Substitutions in a minibinder against a nuclear transport factor 2 family protein from Bacteroidota

Target sequence: MPMEEQLNRIIERTQIADLLTRYFAAVDDKCIDMYIIKATFTSEAKIIRPDGSEMVGQENILDGHTKSFARFKATHHVITNFIVDIDNNTATLRSNIIANHIWAENENDPSLNNKYFLADGVFSAKAIKVDGQWRISELSNNVVWRTGDGMKEMLNFFKQK

Starting binder, the first incumbent: SKISEEEFDREFERMMEELERLMQVYQRHKERMSPEELEAVLRAIREQQEAIIEFLEEQLGGDWSGFMDYVLNVF

This is the structural model for those sequences.
């Protein structure tokens, strides 16, 4: 009895933490699609952006992240130091993130060749259990520190569109 | 009127740094802000975003209204 409850608690904590690690592995592998989106997020999930605006829904998250990460030749997200608190069918998740981004190369504008930026932050997420499966209902990244080539480089990429 | 490339870079960096400062204030304190403080910081963020877009449109021409959405989807 106590052992079965302890095992279930460990399993659920692992499942919840895996939501972020599996999603950002797909980001780094450049294979975000609706399959991984549905496996990660609830149907009305929201990503809260640094300006307080929200990106809501699986299709909007797929479109937004696909366009955003296309700007980079490579990304590498390290997600660790998980704190998971479960209350029945809801949970909160906190983790540290260290993310390096290498800007895509452009022959017509080589100013970004070999440029990168490193961003350190804290993910804060809410998850709910739907039909026996954990999914993220809310996600935000509170950036703590950023170094390297930053917002001017985004201007250059926007002009290319 | 158009400014030099050096002046453009300096002013753009200043405007983006102020936006980042405002967003950090929001992100770090939002759970402890009064409704009035929250409204004020969100308004300041929106006004700064609008100022940046107006600056880009004045200096570079074209439609830059989508730039903030593009910037905010970094993560």
């Amino acid at each position: 009895m106590p052992m079965e409850e302890q095992l279930n608690r460990i399993i659920e904590r692992t499942q919840i933490a895996d939501l972020l690690t599996r999603y950002f592995a797909a980001v780094d592998d450049k294979c975000i699609d609706m399959y991984i989106i549905k496996a990660t997020f609830t149907s009305e999930a929201k990503i809260i952006r640094p300006d307080g605006s929200e990106m809501v829904g699986q299709e909007n998250i797929l479109d937004g992240h696909t366009k955003s990460f296309a700007r980079f030749k490579a990304t590498h997200h390290v997600i660790t130091n998980f704190i998971v608190d479960i209350d029945n069918n809801t949970a909160t998740l906190r983790s540290n993130i260290i993310a390096n981004h290498i800007w895509a190369e452009n022959e017509n504008d080589p100013s970004l060749n070999n440029k990168y930026f490193l961003a350190d932050g804290v993910f804060s997420a809410k998850a709910i259990k739907v039909d026996g499966q954990w999914r993220i209902s809310e996600l935000s990244n509170n950036v703590v520190w950023r170094t390297g080539d930053g917002m001017k480089e985004m201007l250059n990429f926007f002009k290319q569109k | 009127s158009k400014i030099s490339e050096e002046e453009f870079d300096r002013e753009f960096e200043r405007m983006m740094e102020e936006l980042e400062r405002l967003m950090q204030v929001y992100q770090r304190h939002k759970e402890r802000m009064s409704p009035e403080e929250l409204e004020a910081v969100l308004r300041a963020i929106r006004e700064q975003q609008e100022a940046i877009i107006e600056f880009l449109e004045e200096q570079l021409g074209g439609d830059w209204s989508g730039f903030m959405d593009y910037v905010l989807n970094v993560f």

All structures and binding effects here are computed predictions, and none is an experimental finding.

Q: In the binder, Gln27 (helix 1) touches target Pro50 and Asn142 and hydrogen-bonds to the Asn141 backbone. In helix 2, Arg46 salt-bridges target Asp51, and Leu60 grazes Leu155 and Lys159. How does p.Gln27Leu with p.Arg46Lys and p.Leu60Val compare with the incumbent on predicted binding?

A: It falls behind. Leu27 keeps the packing but loses the hydrogen bond, Lys46 has no lasting contact, and Val60 meets target Lys159. Lost polar bonds may matter, but no substitution is isolated.

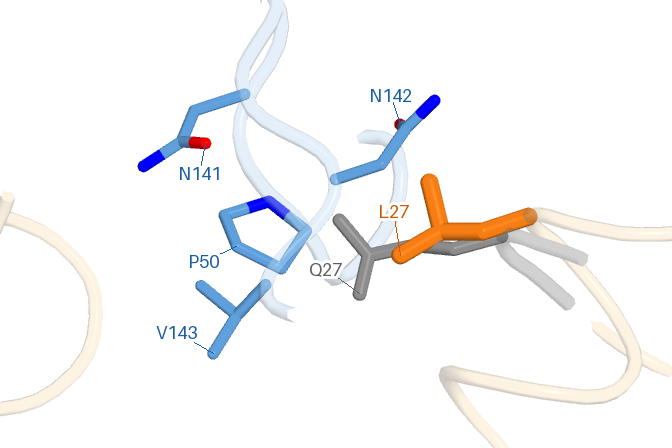
Position of p.Gln27Leu near target Pro50 and Asn141 to Val143, with the old side chain gray, the new orange and target residues blue. Throughout, dashed lines are the polar contacts of just the one model drawn; the text follows the consensus of the predictions, so the two can differ.

Q: Binder Phe75, the last residue, rests against target Asn141 and Val143. What is the expected outcome of p.Phe75Leu?

A: Binding is probably unchanged, so the incumbent stays. Leu75 contacts target Phe24 and Asn141, and its backbone hydrogen-bonds to His101. Another sizeable hydrophobic group apparently serves here.

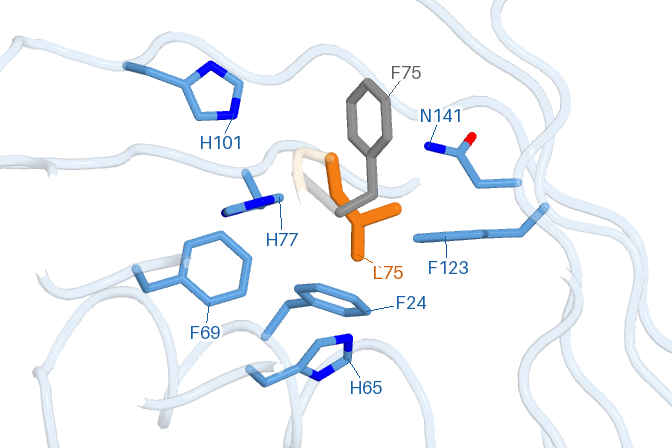
Position of p.Phe75Leu among target Phe24, Phe69, His101 and Asn141.

Q: Binder Glu20, in helix 1, only brushes target Arg146 and Met151. Can p.Glu20Asp be made without a predicted loss of binding?

A: Yes, binding should hold steady, though the mutant is not adopted. The shorter Asp20 makes no stable contact, and there was probably little to lose.

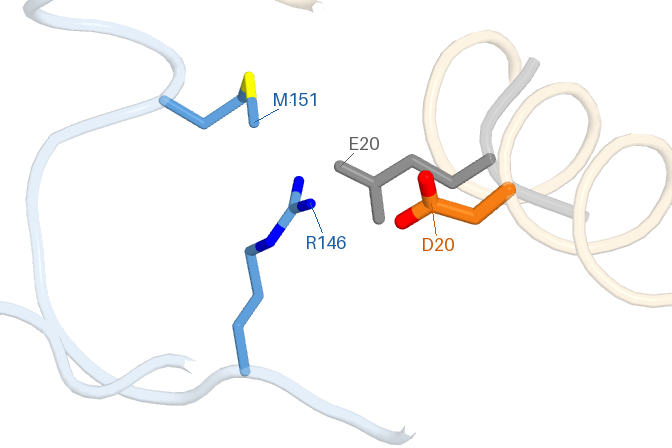
Position of p.Glu20Asp beside target Arg146 and Met151.

Q: Binder Asp69, in helix 3, forms a salt bridge with target Arg49. In the model, does p.Asp69Asn tighten or loosen the complex?

A: Neither, and Asp69 stays. Asn69 hydrogen-bonds to the same arginine, suggesting that a neutral polar partner suffices.

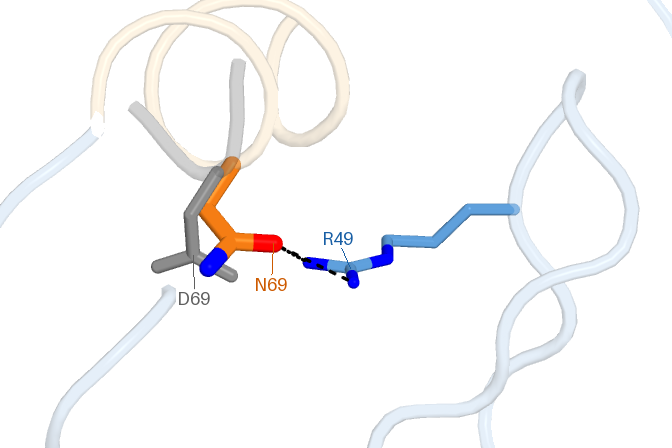
Position of p.Asp69Asn beside target Arg49.

Q: Binder Arg46 pairs with the charge of target Asp51 and hydrogen-bonds to its backbone. How does p.Arg46Ala stack up in predicted binding?

A: It is roughly level, and the incumbent remains. Ala46 loses both interactions, while the binder's Phe75 backbone gains a hydrogen bond to target His101. The salt bridge looks dispensable, so its loss alone probably does not explain the first mutant.

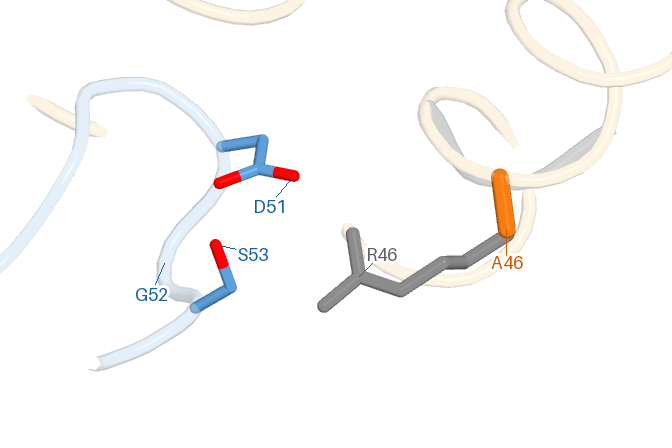
Position of p.Arg46Ala near target Asp51, Gly52 and Ser53.

Q: Binder Ile45, in helix 2, leans on target Asp51. What binding outcome is expected from p.Ile45Thr?

A: Probably no change, and it is not kept. The smaller, polar Thr45 still reaches target Asp51. Binder Arg46 lets go of that aspartate, again at no evident net cost.

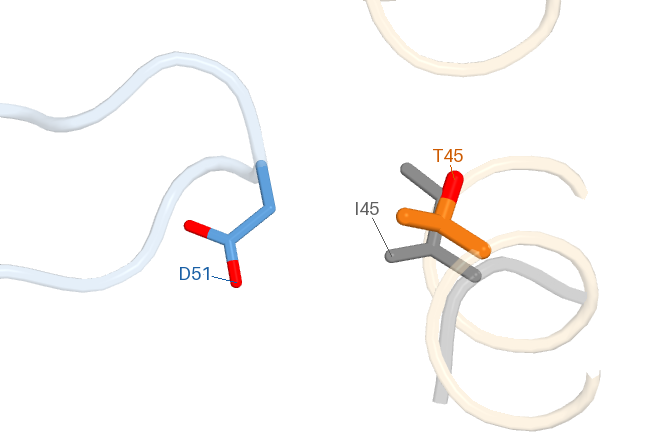
Position of p.Ile45Thr beside target Asp51.

Q: Binder Leu72, in helix 3, lies against target Arg49, Pro50 and Asp51. Is p.Leu72Met predicted to be safe for binding?

A: Yes, binding should be about the same, and Leu72 is retained. Met72 gives up that packing and makes a backbone hydrogen bond to target Arg146. Binder Asn73 now engages target Pro50 and Asp51, which may compensate.

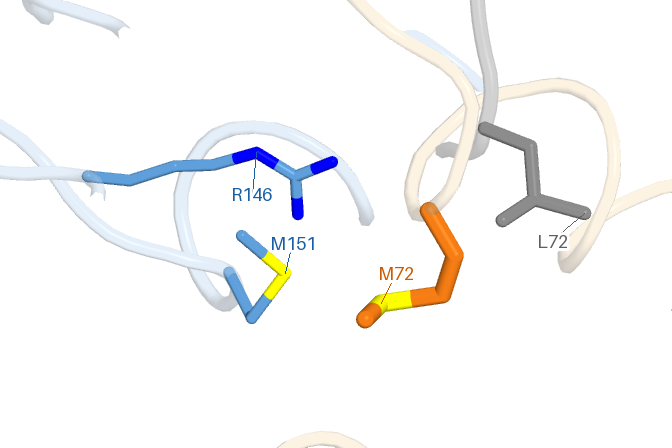
Position of p.Leu72Met near target Arg146 and Met151, with the old binder laid onto the new pose.

Q: Binder Asn73, in the terminal loop, hydrogen-bonds to target Arg49 and, through its backbone, Ser68. Does p.Asn73Asp tighten or loosen the modelled complex?

A: It tightens it, and this mutant becomes the incumbent. Asp73 salt-bridges target Arg49, with backbone hydrogen bonds to Ser68 and Arg71. Binder Phe75 gains target His65 and Phe69, and binder Phe67 gains Met154, although Arg46 releases target Asp51. A negative charge beside the arginine plausibly helps seat the binder's tail.

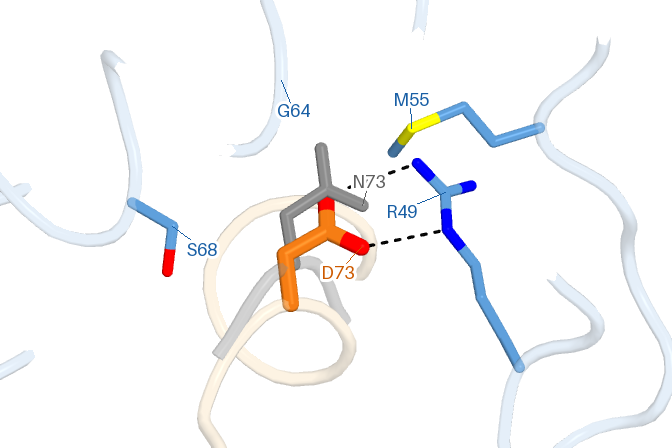
Position of p.Asn73Asp near target Arg49, Met55, Gly64 and Ser68.

Q: Binder Phe12 (helix 1) contacts target Met151 and Leu155, Val41 (helix 2) has no steady partner, and Asp63 (a loop) skims target Phe158. Where does p.Phe12Leu with p.Val41Leu and p.Asp63Pro stand in predicted binding?

A: Ahead of the incumbent, and all three substitutions carry forward. Their own contacts are essentially unchanged. Elsewhere, binder Gln27 gains a hydrogen bond to the target Pro50 backbone and Tyr70 one to target Lys161, while Glu20 loses a salt bridge to target Arg146. Proline might stiffen the loop, but the contacts single out no cause.

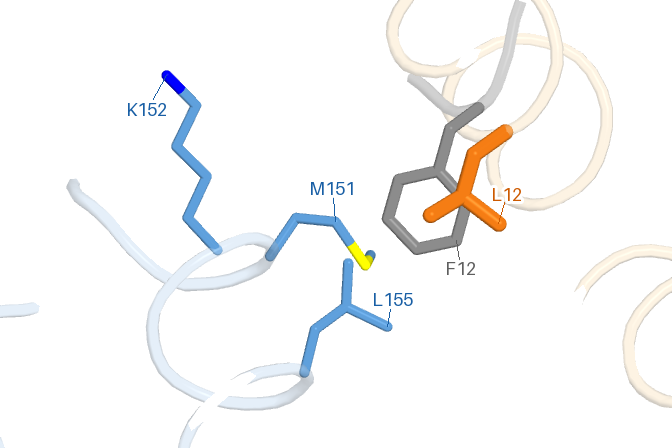
Position of p.Phe12Leu against target Met151, Lys152 and Leu155.

Q: Binder Tyr70, in helix 3, nestles among target Ser68, Arg71, Met154, Phe157, Phe158 and Lys161, hydrogen-bonding to Arg71 and Lys161. What is the expected effect of p.Tyr70Lys?

A: Probably much weaker binding, so it is dropped. Lys70 keeps only target Phe158 and the backbone bond to Arg71. A flexible, positive chain likely cannot replace a ring in this partly aromatic site flanked by positive charges.

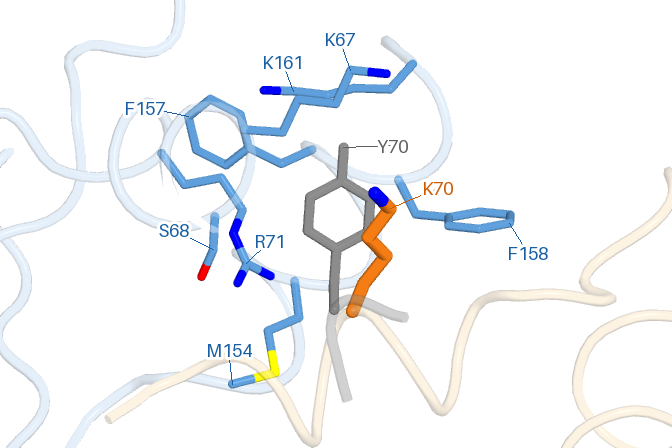
Position of p.Tyr70Lys among target Arg71, Met154, Phe157, Phe158 and Lys161.

Q: Binder Tyr26 (helix 1) covers target Asp51 and Gly52. In helix 3, Phe67 presses on target Met154, Leu155 and Phe158, and Val71 grazes Met154. Can p.Tyr26Ala, p.Phe67Trp and p.Val71Ala be combined without a predicted loss?

A: No, binding likely drops sharply, and the incumbent stands. The model cannot place this mutant reliably, so its contacts are unknown. Lost packing or crowding by tryptophan is possible, but the effects cannot be separated.

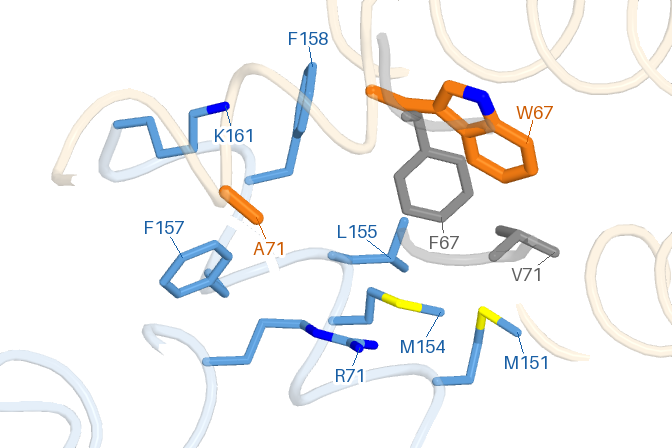
Positions of p.Phe67Trp and p.Val71Ala near target Met154, Leu155 and Phe158, with the mutant laid onto the earlier design's pose.

Q: Binder Leu42, in helix 2, scarcely reaches target Asp51. Does p.Leu42Phe tighten or loosen the computed complex?

A: Neither, and Leu42 stays. Phe42 is just as peripheral, which probably explains the tolerance. Binder Tyr70 loses its hydrogen bond to target Lys161 without apparent penalty.

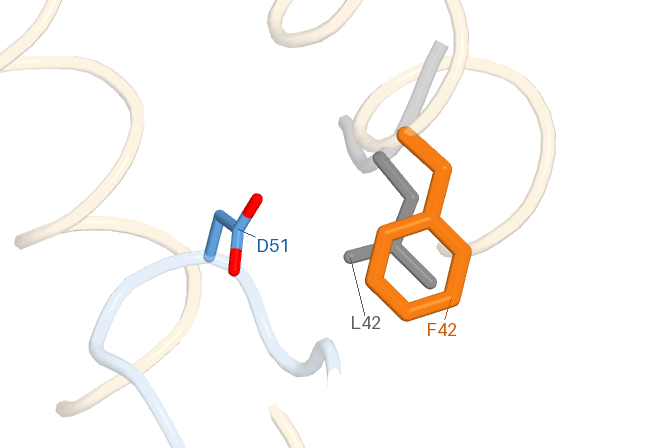
Position of p.Leu42Phe near target Asp51.

Q: Binder Phe67 sits on target Met154, Leu155 and Phe158, all in one helix. How does p.Phe67His compare in predicted binding?

A: It is far behind and is discarded. His67 retains only target Phe158, and the binder shifts, with its Phe8, Leu12 and Trp64 losing target Leu155, Met151 and Phe158, respectively. A smaller, polar ring seems poorly matched to this greasy surface.

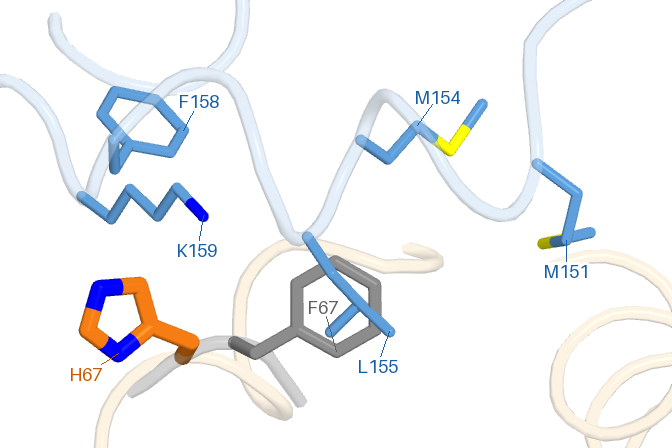
Position of p.Phe67His against target Met154, Leu155 and Phe158.

Q: Binder Met23 (helix 1) touches target Pro50 and Asp51, and Val71 brushes Met154. Binder Phe75 now sits among target Phe24, Ile47, Phe69, Phe123, Leu139, Ser140 and Asn141. What is expected from p.Met23His with p.Val71Trp and p.Phe75Thr?

A: Probably greatly diminished binding, so none is kept. His23 preserves its contacts, and Trp71 reaches target Arg146, Met151 and Met154. Thr75 keeps backbone hydrogen bonds to target His77 and His101 but packs only against Asn141. Vacating the hydrophobic pocket is a plausible cause, consistent with leucine being tolerated earlier, though the other substitutions may contribute.

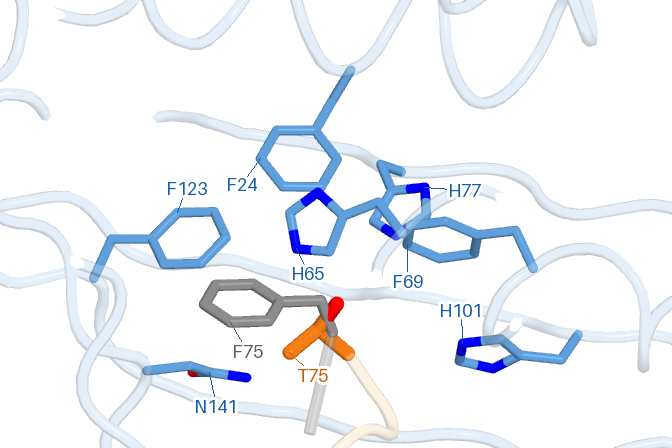
Position of p.Phe75Thr among target Phe24, Phe69, His77, His101, Phe123 and Asn141.

Q: Binder Gln24 (helix 1) skims target Asn142 and Val143, Ile45 grazes target Asp51, and Asp69 salt-bridges target Arg49. Is p.Gln24Thr with p.Ile45Lys and p.Asp69Glu predicted to be safe for binding?

A: No, binding likely falls steeply, and the mutant is set aside. No trustworthy placement emerges, so contacts offer no explanation. Positions 45 and 69 each accepted a different replacement earlier, which does not reveal the cause here.

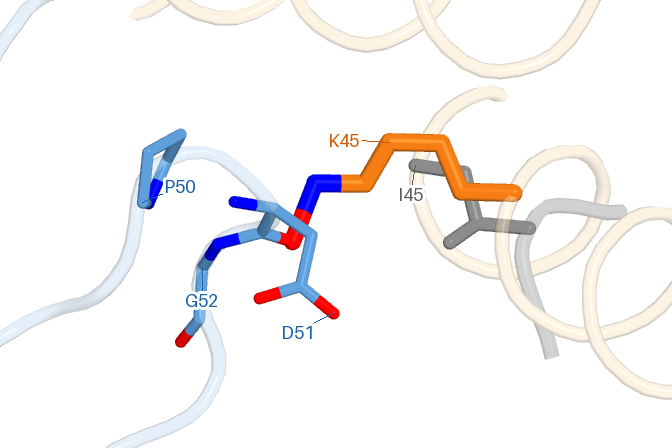
Position of p.Ile45Lys near target Pro50, Asp51 and Gly52.

Q: Binder Leu12 meets target Met151 and Leu155, Ser65 in the loop has no regular partner, and Phe67 contacts target Met154, Leu155 and Phe158. Does p.Leu12Ile with p.Ser65Trp and p.Phe67Met tighten or loosen the modelled complex?

A: It loosens it, and the incumbent stays. Ile12 and Met67 both lose target Leu155, Trp65 finds no partner, and binder Tyr70 loses its backbone bond to target Arg71. Poorer coverage of Leu155 may be responsible, though no substitution is tested alone.

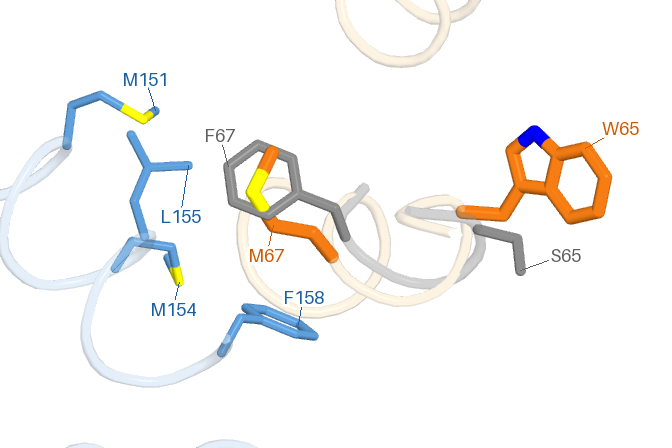
Positions of p.Phe67Met and p.Ser65Trp near target Met151, Met154, Leu155 and Phe158.

The best design overall carries p.Phe12Leu, p.Val41Leu, p.Asp63Pro and p.Asn73Asp. It is predicted to bind far better than the starting binder, with a confidently modelled interface.

Final sequence: SKISEEEFDRELERMMEELERLMQVYQRHKERMSPEELEALLRAIREQQEAIIEFLEEQLGGPWSGFMDYVLDVF

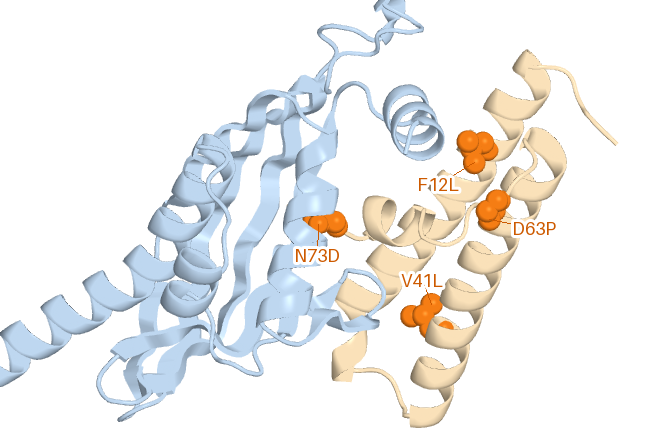
The whole final complex, with the target pale blue, the binder pale orange and side chains that differ from the start as orange spheres.

The predictions favor hydrophobic coverage of target Met151, Met154, Leu155, Phe157 and Phe158, supplied by binder Phe8, Leu12, Met16, Leu56, Trp64, Phe67 and Tyr70. Single substitutions give the clearest support to phenylalanine at 67 and tyrosine at 70. Binder position 75 appears to need a sizeable hydrophobic side chain for the pocket around target Phe24, Phe69 and Phe123.

Near target Arg49, the predictions favor aspartate at binder position 73, although in the final model it bonds to target Ser68 while Asp69 supplies the salt bridge. Binder Met23, Tyr26, Gln27, Gln49 and Leu72 hold the target's Pro50 to Gly52 stretch with packing and hydrogen bonds. Positions 20, 42, 45 and 46 tolerate some change without predicted gain. The predictions argue against histidine at 67, lysine at 70 and, less certainly, a small polar residue at 75.